# Mutational analysis of a minibinder against a Myxococcia four helix bundle protein

The target was a four helix bundle protein from Myxococcia.

Target sequence: MFDALEISLQFLERLVPVETRIRQRSAALAKQLANASESISLNLGEGRMRRDGDRRRHYEMAAGSASEVTVALRIAVAKRYVSAAEIAEVEALLDRVRAMLYRLTER

Starting binder sequence: DRKAIADEADALFEKVDSEDATDEDLEAGAAFLIKHGQISEAEKKEIRAEGTSKQMFSDLLFLYEDDLKQ

The predicted pose of the binder on its target:
Amino acid sequence: MFDALEISLQFLERLVPVETRIRQRSAALAKQLANASESISLNLGEGRMRRDGDRRRHYEMAAGSASEVTVALRIAVAKRYVSAAEIAEVEALLDRVRAMLYRLTER
Amino acid sequence: DRKAIADEADALFEKVDSEDATDEDLEAGAAFLIKHGQISEAEKKEIRAEGTSKQMFSDLLFLYEDDLKQ
């Protein structure tokens, strides 16, 4: 359980109740959050299978999706769909994934 | 010589990415990355503490080889 894909899947697991709470208030934001968060894991998985320049490209797409998730969660807190306390665990997991992606993409 | 460095990065990548990778392989990969300015000693410690060394060193070796080929 020691790679970016596995951490991103833990993030997705922990995100389920947060996404459910957000969906009760905004189906549109919840859909954007779901799509962006799943895109992180999909691009991490795709990047690992590439043996060419496409690996970097997929990791860059994962980083972009992680930024979208960060913003979506900040919107949810600003609109009081969830509290900062309710998302502290998922934000910590997301920060770990983002730090790994930063090291891989901002070289 | 960029080709020689790229060949070394590739050889280290294959060892680190292997299912049979040893801690010695991980340390060798990290030392190479530090030698060539791809990570710092502090970054290596952070990666070790996070428990992601195998993937992170493997990916960093792969991406560095790719950079050297350009």

All complex structures and all effects on binding were computed predictions, not measurements.

## 1. I47F

Binder I47, in helix 3, lay against target R103. With phenylalanine in its place, the design ranked higher and became the template. F47 only grazed R103, which traded salt bridges with binder E46 and E50 for one with E43 and a backbone hydrogen bond from Q38. The benefit may have come from this rearrangement.

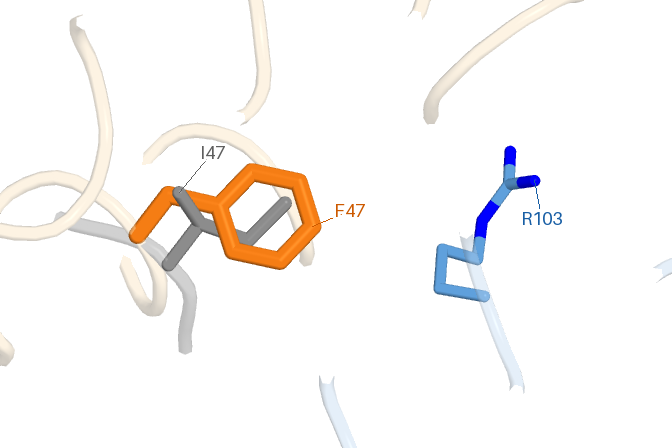
I47F near target R103, with the old side chain gray, the new one orange and the target blue. Dashes in these pictures mark polar contacts in a single prediction; some don't hold up in repeat predictions, and the text doesn't count them.

## 2. F62D

In helix 4, binder F62 rested on target R51, D52 and R55. Predicted affinity rose with aspartate, and the mutation was kept. D62 formed salt bridges with both arginines and a hydrogen bond to the D52 backbone, while binder D10 and E65 also paired with R51. These polar contacts apparently outweighed the repulsion from nearby D52.

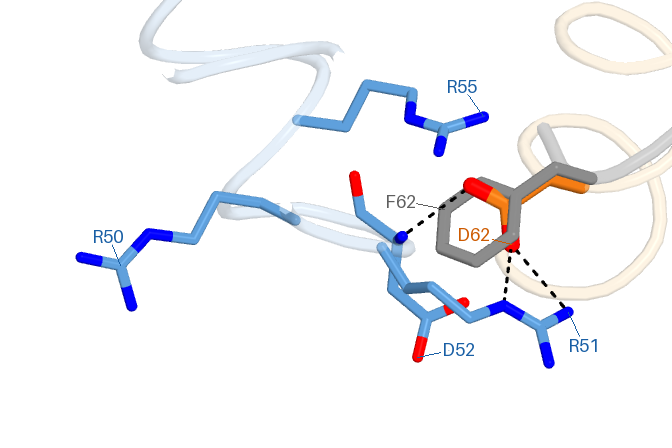
F62D with target R50, R51, D52 and R55.

## 3. D10E+G51L

Binder D10, in helix 1, formed a salt bridge with target R51, and loop residue G51 shared a backbone hydrogen bond with target F2. The double mutant ranked about level with the template, which was retained. Both interactions survived, and L51 added contact with target M1 and F2. Loss of the bridge from binder E14 to R51 may have offset any gain.

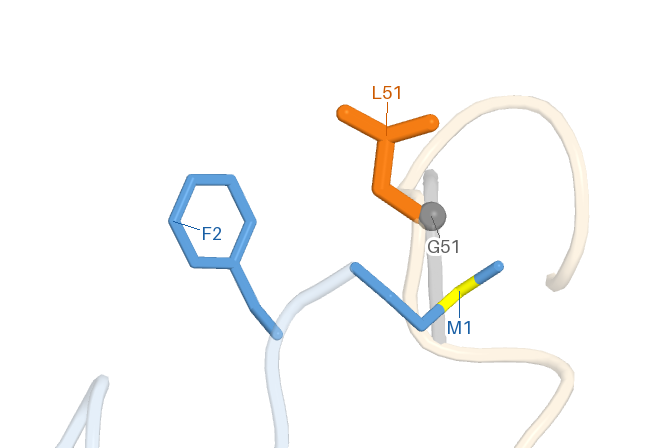
G51L beside target M1 and F2.

## 4. T52W+L63R

Both mutations were in binder helix 4, where T52 contacted target F2 and M100, and L63 contacted target R56 and L104. The predicted effect was strongly negative, and the pair was dropped. W52 met target A99 and M100 but not F2, while R63 bonded to the target E106 backbone near the like charge of R103. This design alone could not apportion the loss.

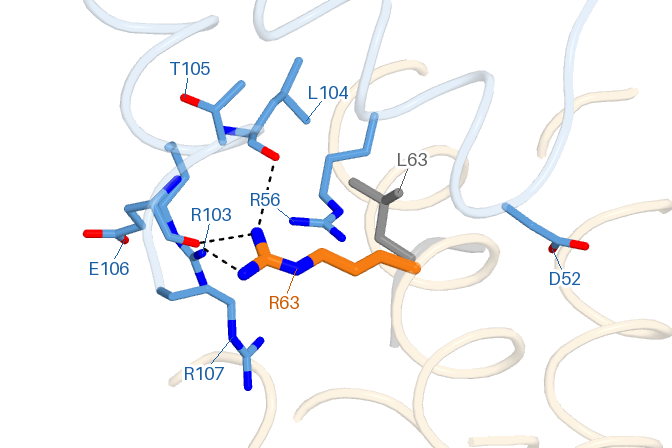
L63R with target D52, R56 and R103 through R107.

## 5. T52W

Binder T52, which touched target F2 and M100, was next mutated alone. Predicted affinity fell sharply, so the template stood. W52 kept only the M100 contact, suggesting that the large ring could not settle against F2 in this template. That could account for the result of design 4.

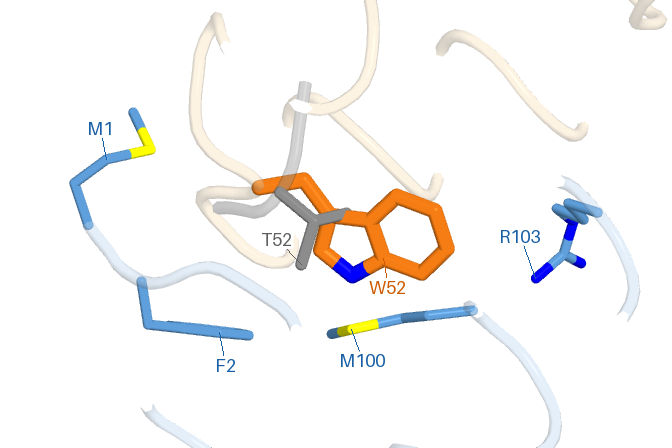
T52W with target M1, F2, M100 and R103.

## 6. L63R

Arginine alone replaced binder L63, which sat against target R56 and L104. The predicted effect was roughly neutral, and the template was unchanged. R63 hydrogen-bonded to the target backbone at R103, L104 and E106. That gain was probably balanced by repulsion from target arginines and by lost salt bridges from binder D62 and D67 to target R55 and R56.

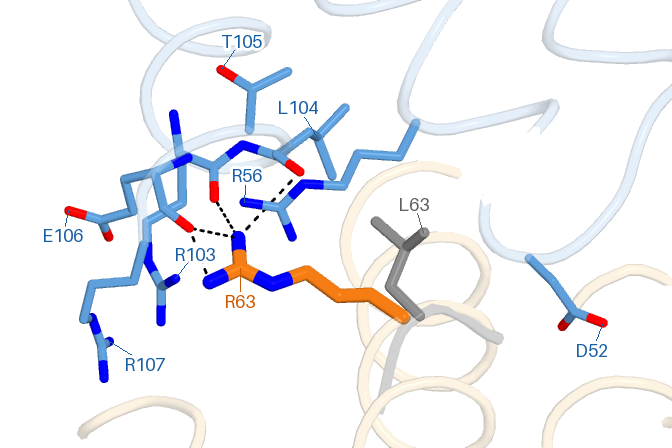
L63R among target D52, R56 and R103 through R107.

## 7. S58A

Binder S58, in helix 4, made only marginal contact with target R55. The alanine design ranked lower and was set aside. A58 had no consistent target partner, and R55 shifted its packing from binder D59 to F13 and D62. These changes did not clearly explain the loss.

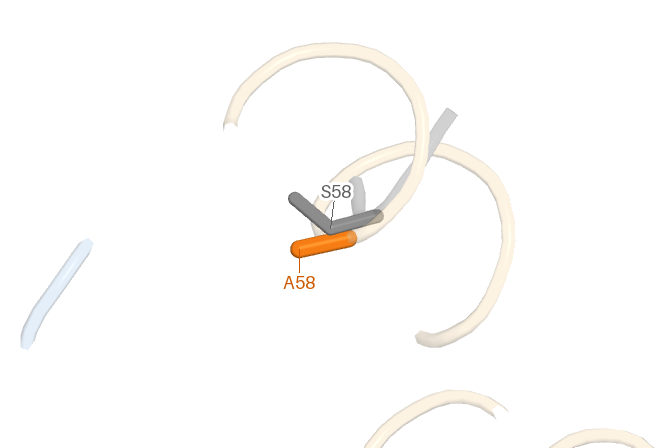
S58A, with no target residue near enough to be drawn.

## 8. L63R+E65Q

Binder L63 contacted target R56 and L104, while E65, also in helix 4, bridged to target R51 but lay near the negative charge of D52. This design ranked higher and became the template. R63 repeated its bonds to the target backbone, and Q65 hydrogen-bonded to D52. Since L63R alone had been neutral, the gain likely came from E65Q turning a repulsion into a hydrogen bond, at least alongside R63.

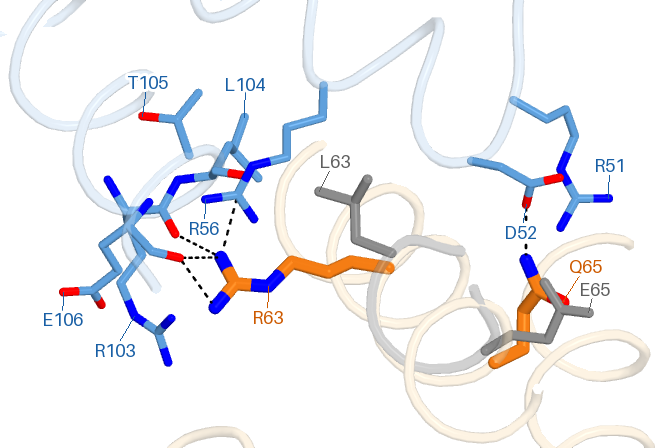
L63R+E65Q with target R51, D52, R56 and R103 through E106.

## 9. Q38L

Binder loop residue Q38 used its backbone to hydrogen-bond to target R103. Leucine had a large negative predicted effect and was not kept. The bond persisted, although binder E50 lost its link to target R96, and Q55 its contact with target M100. The contacts offered no clear reason for so large a fall.

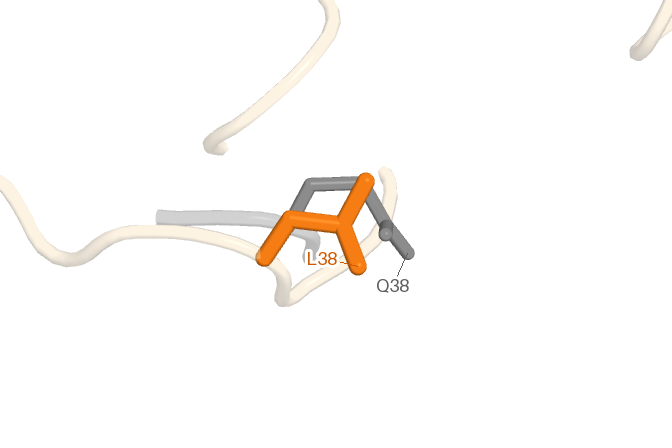
Q38L, with no target residue within drawing range.

## 10. F47I+T52W

Binder F47, which brushed target R103, reverted to isoleucine, and T52, by now touching only target M100, became tryptophan. Predicted affinity rose, and both mutations entered the template. I47 remained peripheral, but W52 spread across target F2, M100, R103 and L104, a largely nonpolar patch suited to an indole ring. Binder E50 also regained its salt bridge with R103.

The contrast with designs 4 and 5 suggested that the smaller residue at 47 let tryptophan seat properly. Binder position 65 also differed from those designs, however, so this explanation was not isolated.

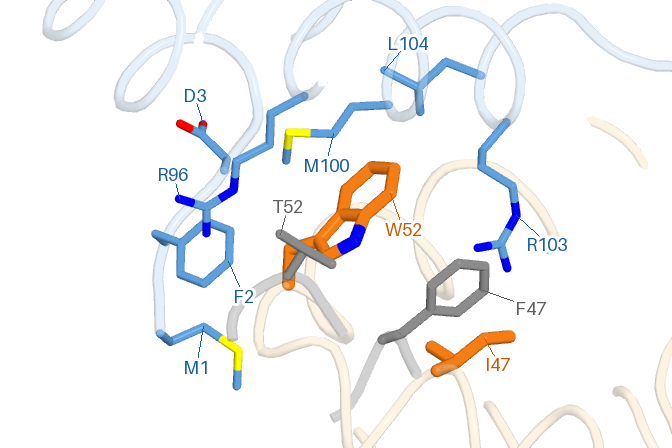
F47I+T52W with target M1, F2, D3, R96, M100, R103 and L104.

## 11. G51D+D59Y

Binder G51 bonded to the target F2 backbone, and D59, in helix 4, paired with target R55 and touched L104. The design ranked far lower and was discarded. D51 bridged to target R96 but lost the backbone bond. Binder Y59 contacted target Y59, L104 and the E106 backbone but gave up the R55 salt bridge. Either loss could have been responsible.

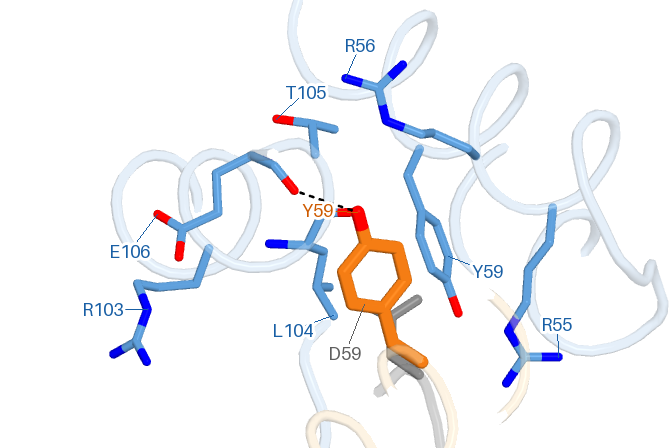
D59Y with target R55, R56, Y59 and R103 through E106.

## 12. W52S

Serine replaced binder W52, which covered target F2, M100, R103 and L104. Predicted affinity fell steeply, and tryptophan stayed. S52 scarcely reached F2 and M100. Binder M56 gained contact with M100 and L104, but this seemingly could not replace the ring's broad nonpolar surface.

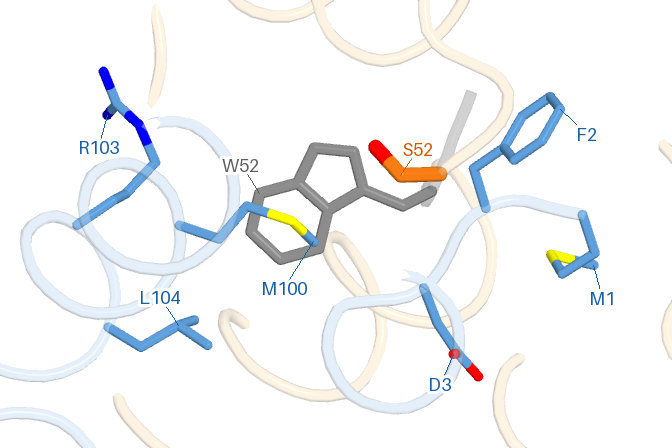
W52S with target M1, F2, D3, M100, R103 and L104.

## 13. W52G+Q65A

Binder W52 occupied the patch around target M100, and Q65 hydrogen-bonded to target D52. Truncating both had a strongly negative predicted effect, leaving the template in place. G52 only skimmed the target's N-terminus, A65 had no lasting contact, and bonds to the target backbone at F2 and A4 disappeared. Either mutation could have contributed.

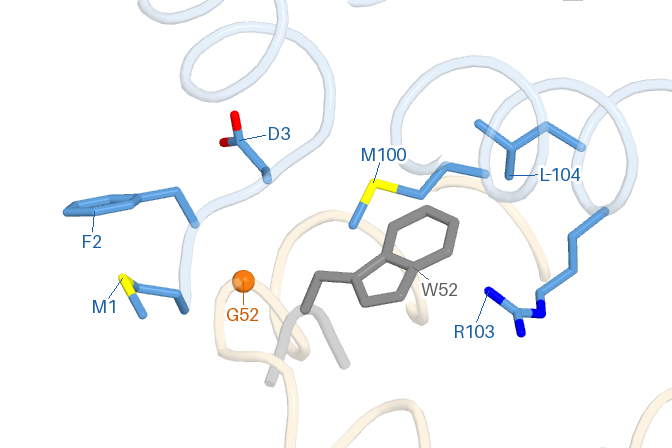
W52G near target M1, F2, D3, M100, R103 and L104.

## 14. W52T+D62Y

Binder W52, on the nonpolar patch, reverted to threonine, and tyrosine replaced D62, which engaged target R51, R55 and the D52 backbone. The design ranked far below the template and was not carried forward. The binder could not be placed reliably on the target, so no new contacts could be assigned. Weakening both sites at once was a plausible cause.

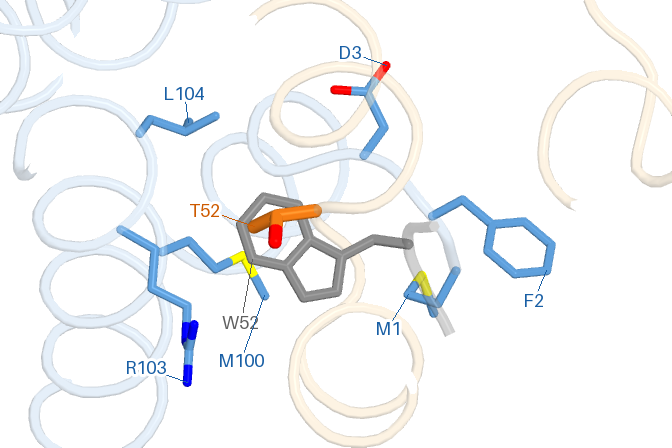
W52T with target M1, F2, D3, M100, R103 and L104.

## 15. W52G

Glycine alone replaced binder W52 at its contact with target F2, M100, R103 and L104. A large fall in predicted affinity followed, and the template was kept. G52 made faint contact with target F2 and D3, and binder G51 and Q55 lost their bonds to the target backbone. Tryptophan thus appeared to steady its neighbours too, and its removal was enough to explain a large loss in design 13.

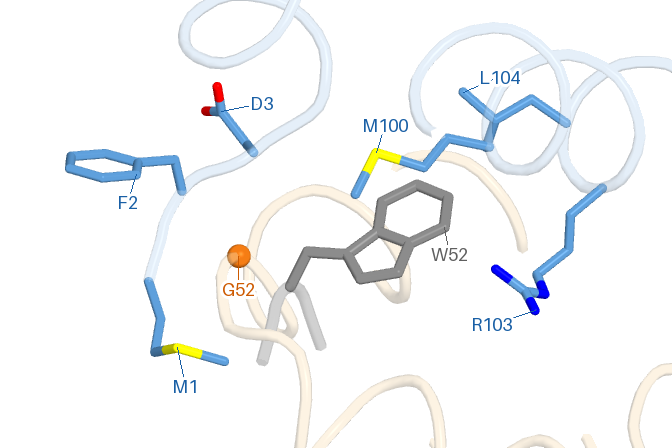
W52G beside target M1, F2, D3, M100, R103 and L104.

## 16. L26I+M56D

Binder L26, in helix 2, lightly touched target M1, and M56, in helix 4, leaned on target R103. The predicted effect was strongly negative, and neither mutation was adopted. The binder shifted: I26 had no stable contact, D56 met target F2, and both G51 and W52 lost their interactions with F2. A charge beside the nonpolar patch was the likelier cause, though it was not tested alone.

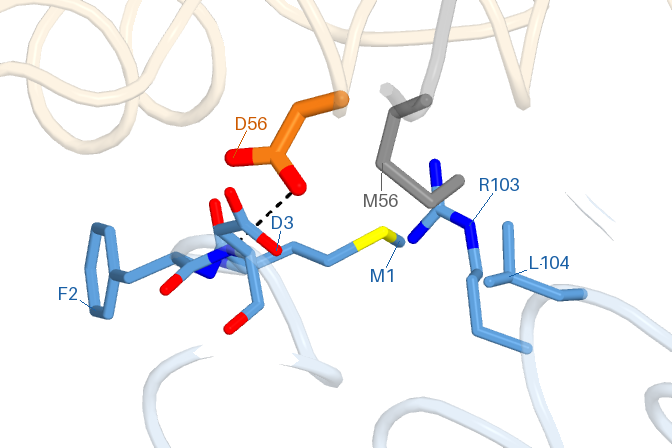
M56D with target M1, F2, D3, R103 and L104.

## 17. D62V

Binder D62 lay against target R51 and R55, with a salt bridge to R51 and a hydrogen bond to the D52 backbone. With valine the design ranked much lower, so aspartate remained. V62 still touched both arginines but made neither polar interaction, and binder Q65 lost its bond to D52. This site apparently favored a carboxylate over nonpolar contact, consistent with design 2.

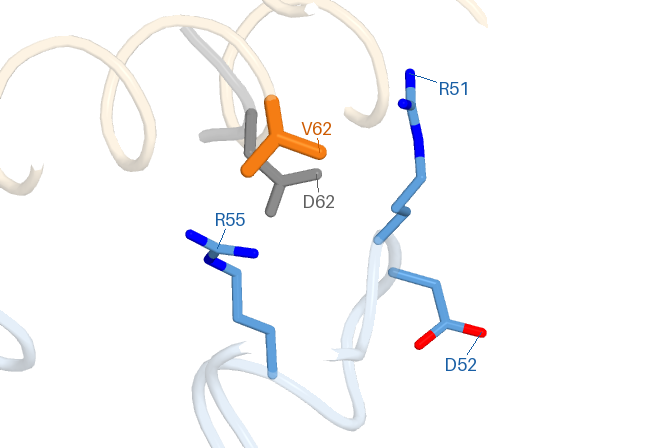
D62V with target R51, D52 and R55.

## 18. Q55D+D62A

Binder Q55, in helix 4, touched target D3 and L104 and bonded to the A4 backbone, while D62 engaged target R51, D52 and R55. Predicted affinity fell greatly, and the pair was rejected. In a shifted complex, D55 kept the A4 bond but sat near the like charge of D3, and A62 made no sustained contact. Both the repulsion and the missing carboxylate at 62 may have mattered.

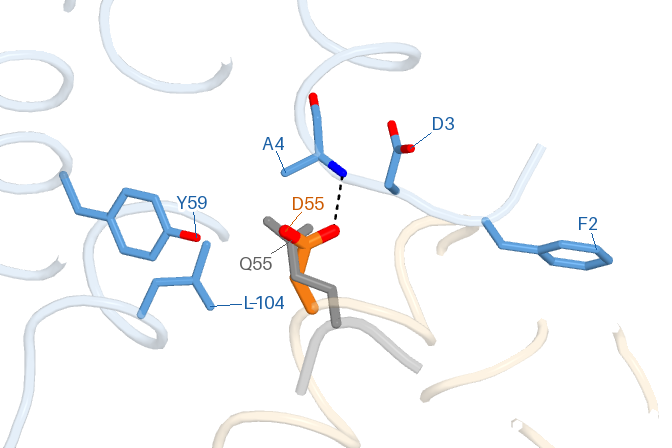
Q55D with target F2, D3, A4, Y59 and L104.

## Final design and target preferences

Design 10 was the best overall and ranked far higher than the start. It carried T52W+F62D+L63R+E65Q, with I47F having been reversed.

Final binder sequence: DRKAIADEADALFEKVDSEDATDEDLEAGAAFLIKHGQISEAEKKEIRAEGWSKQMFSDLLDRYQDDLKQ

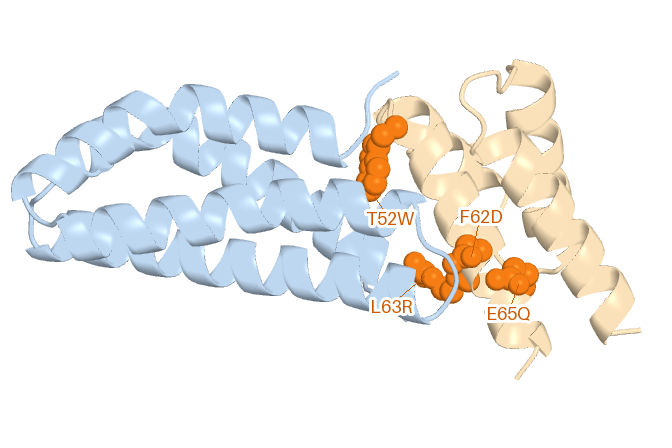
The final complex, with the target pale blue, the binder pale orange and side chains that differ from the start as orange spheres.

The predictions favored a binder whose helix 4 spanned two chemically different sites. At binder position 52, they favored a large aromatic side chain covering target F2, M100, R103 and L104, although tryptophan helped only in the setting of I47, R63 and Q65. At position 62, they favored aspartate facing target R51, R55 and the D52 backbone. Neutral glutamine at binder position 65 suited the acidic target D52, while arginine at 63 bonded to the target's C-terminal backbone with no net predicted benefit alone.

Around these sites, the best design kept acids opposite target arginines: binder D10 and E14 at R51, E50 at R103, and D59 at R55. Binder G51 and Q55 hydrogen-bonded to the target's N-terminal backbone.

The predictions disfavored serine or glycine at binder position 52, tryptophan there in designs containing F47, nonpolar residues at 62, and the mutations Q38L and S58A. Aspartate at 51, 55 or 56 and tyrosine at 59 also appeared in much lower-ranked designs, but only in pairs of mutations, so the case against each was less certain.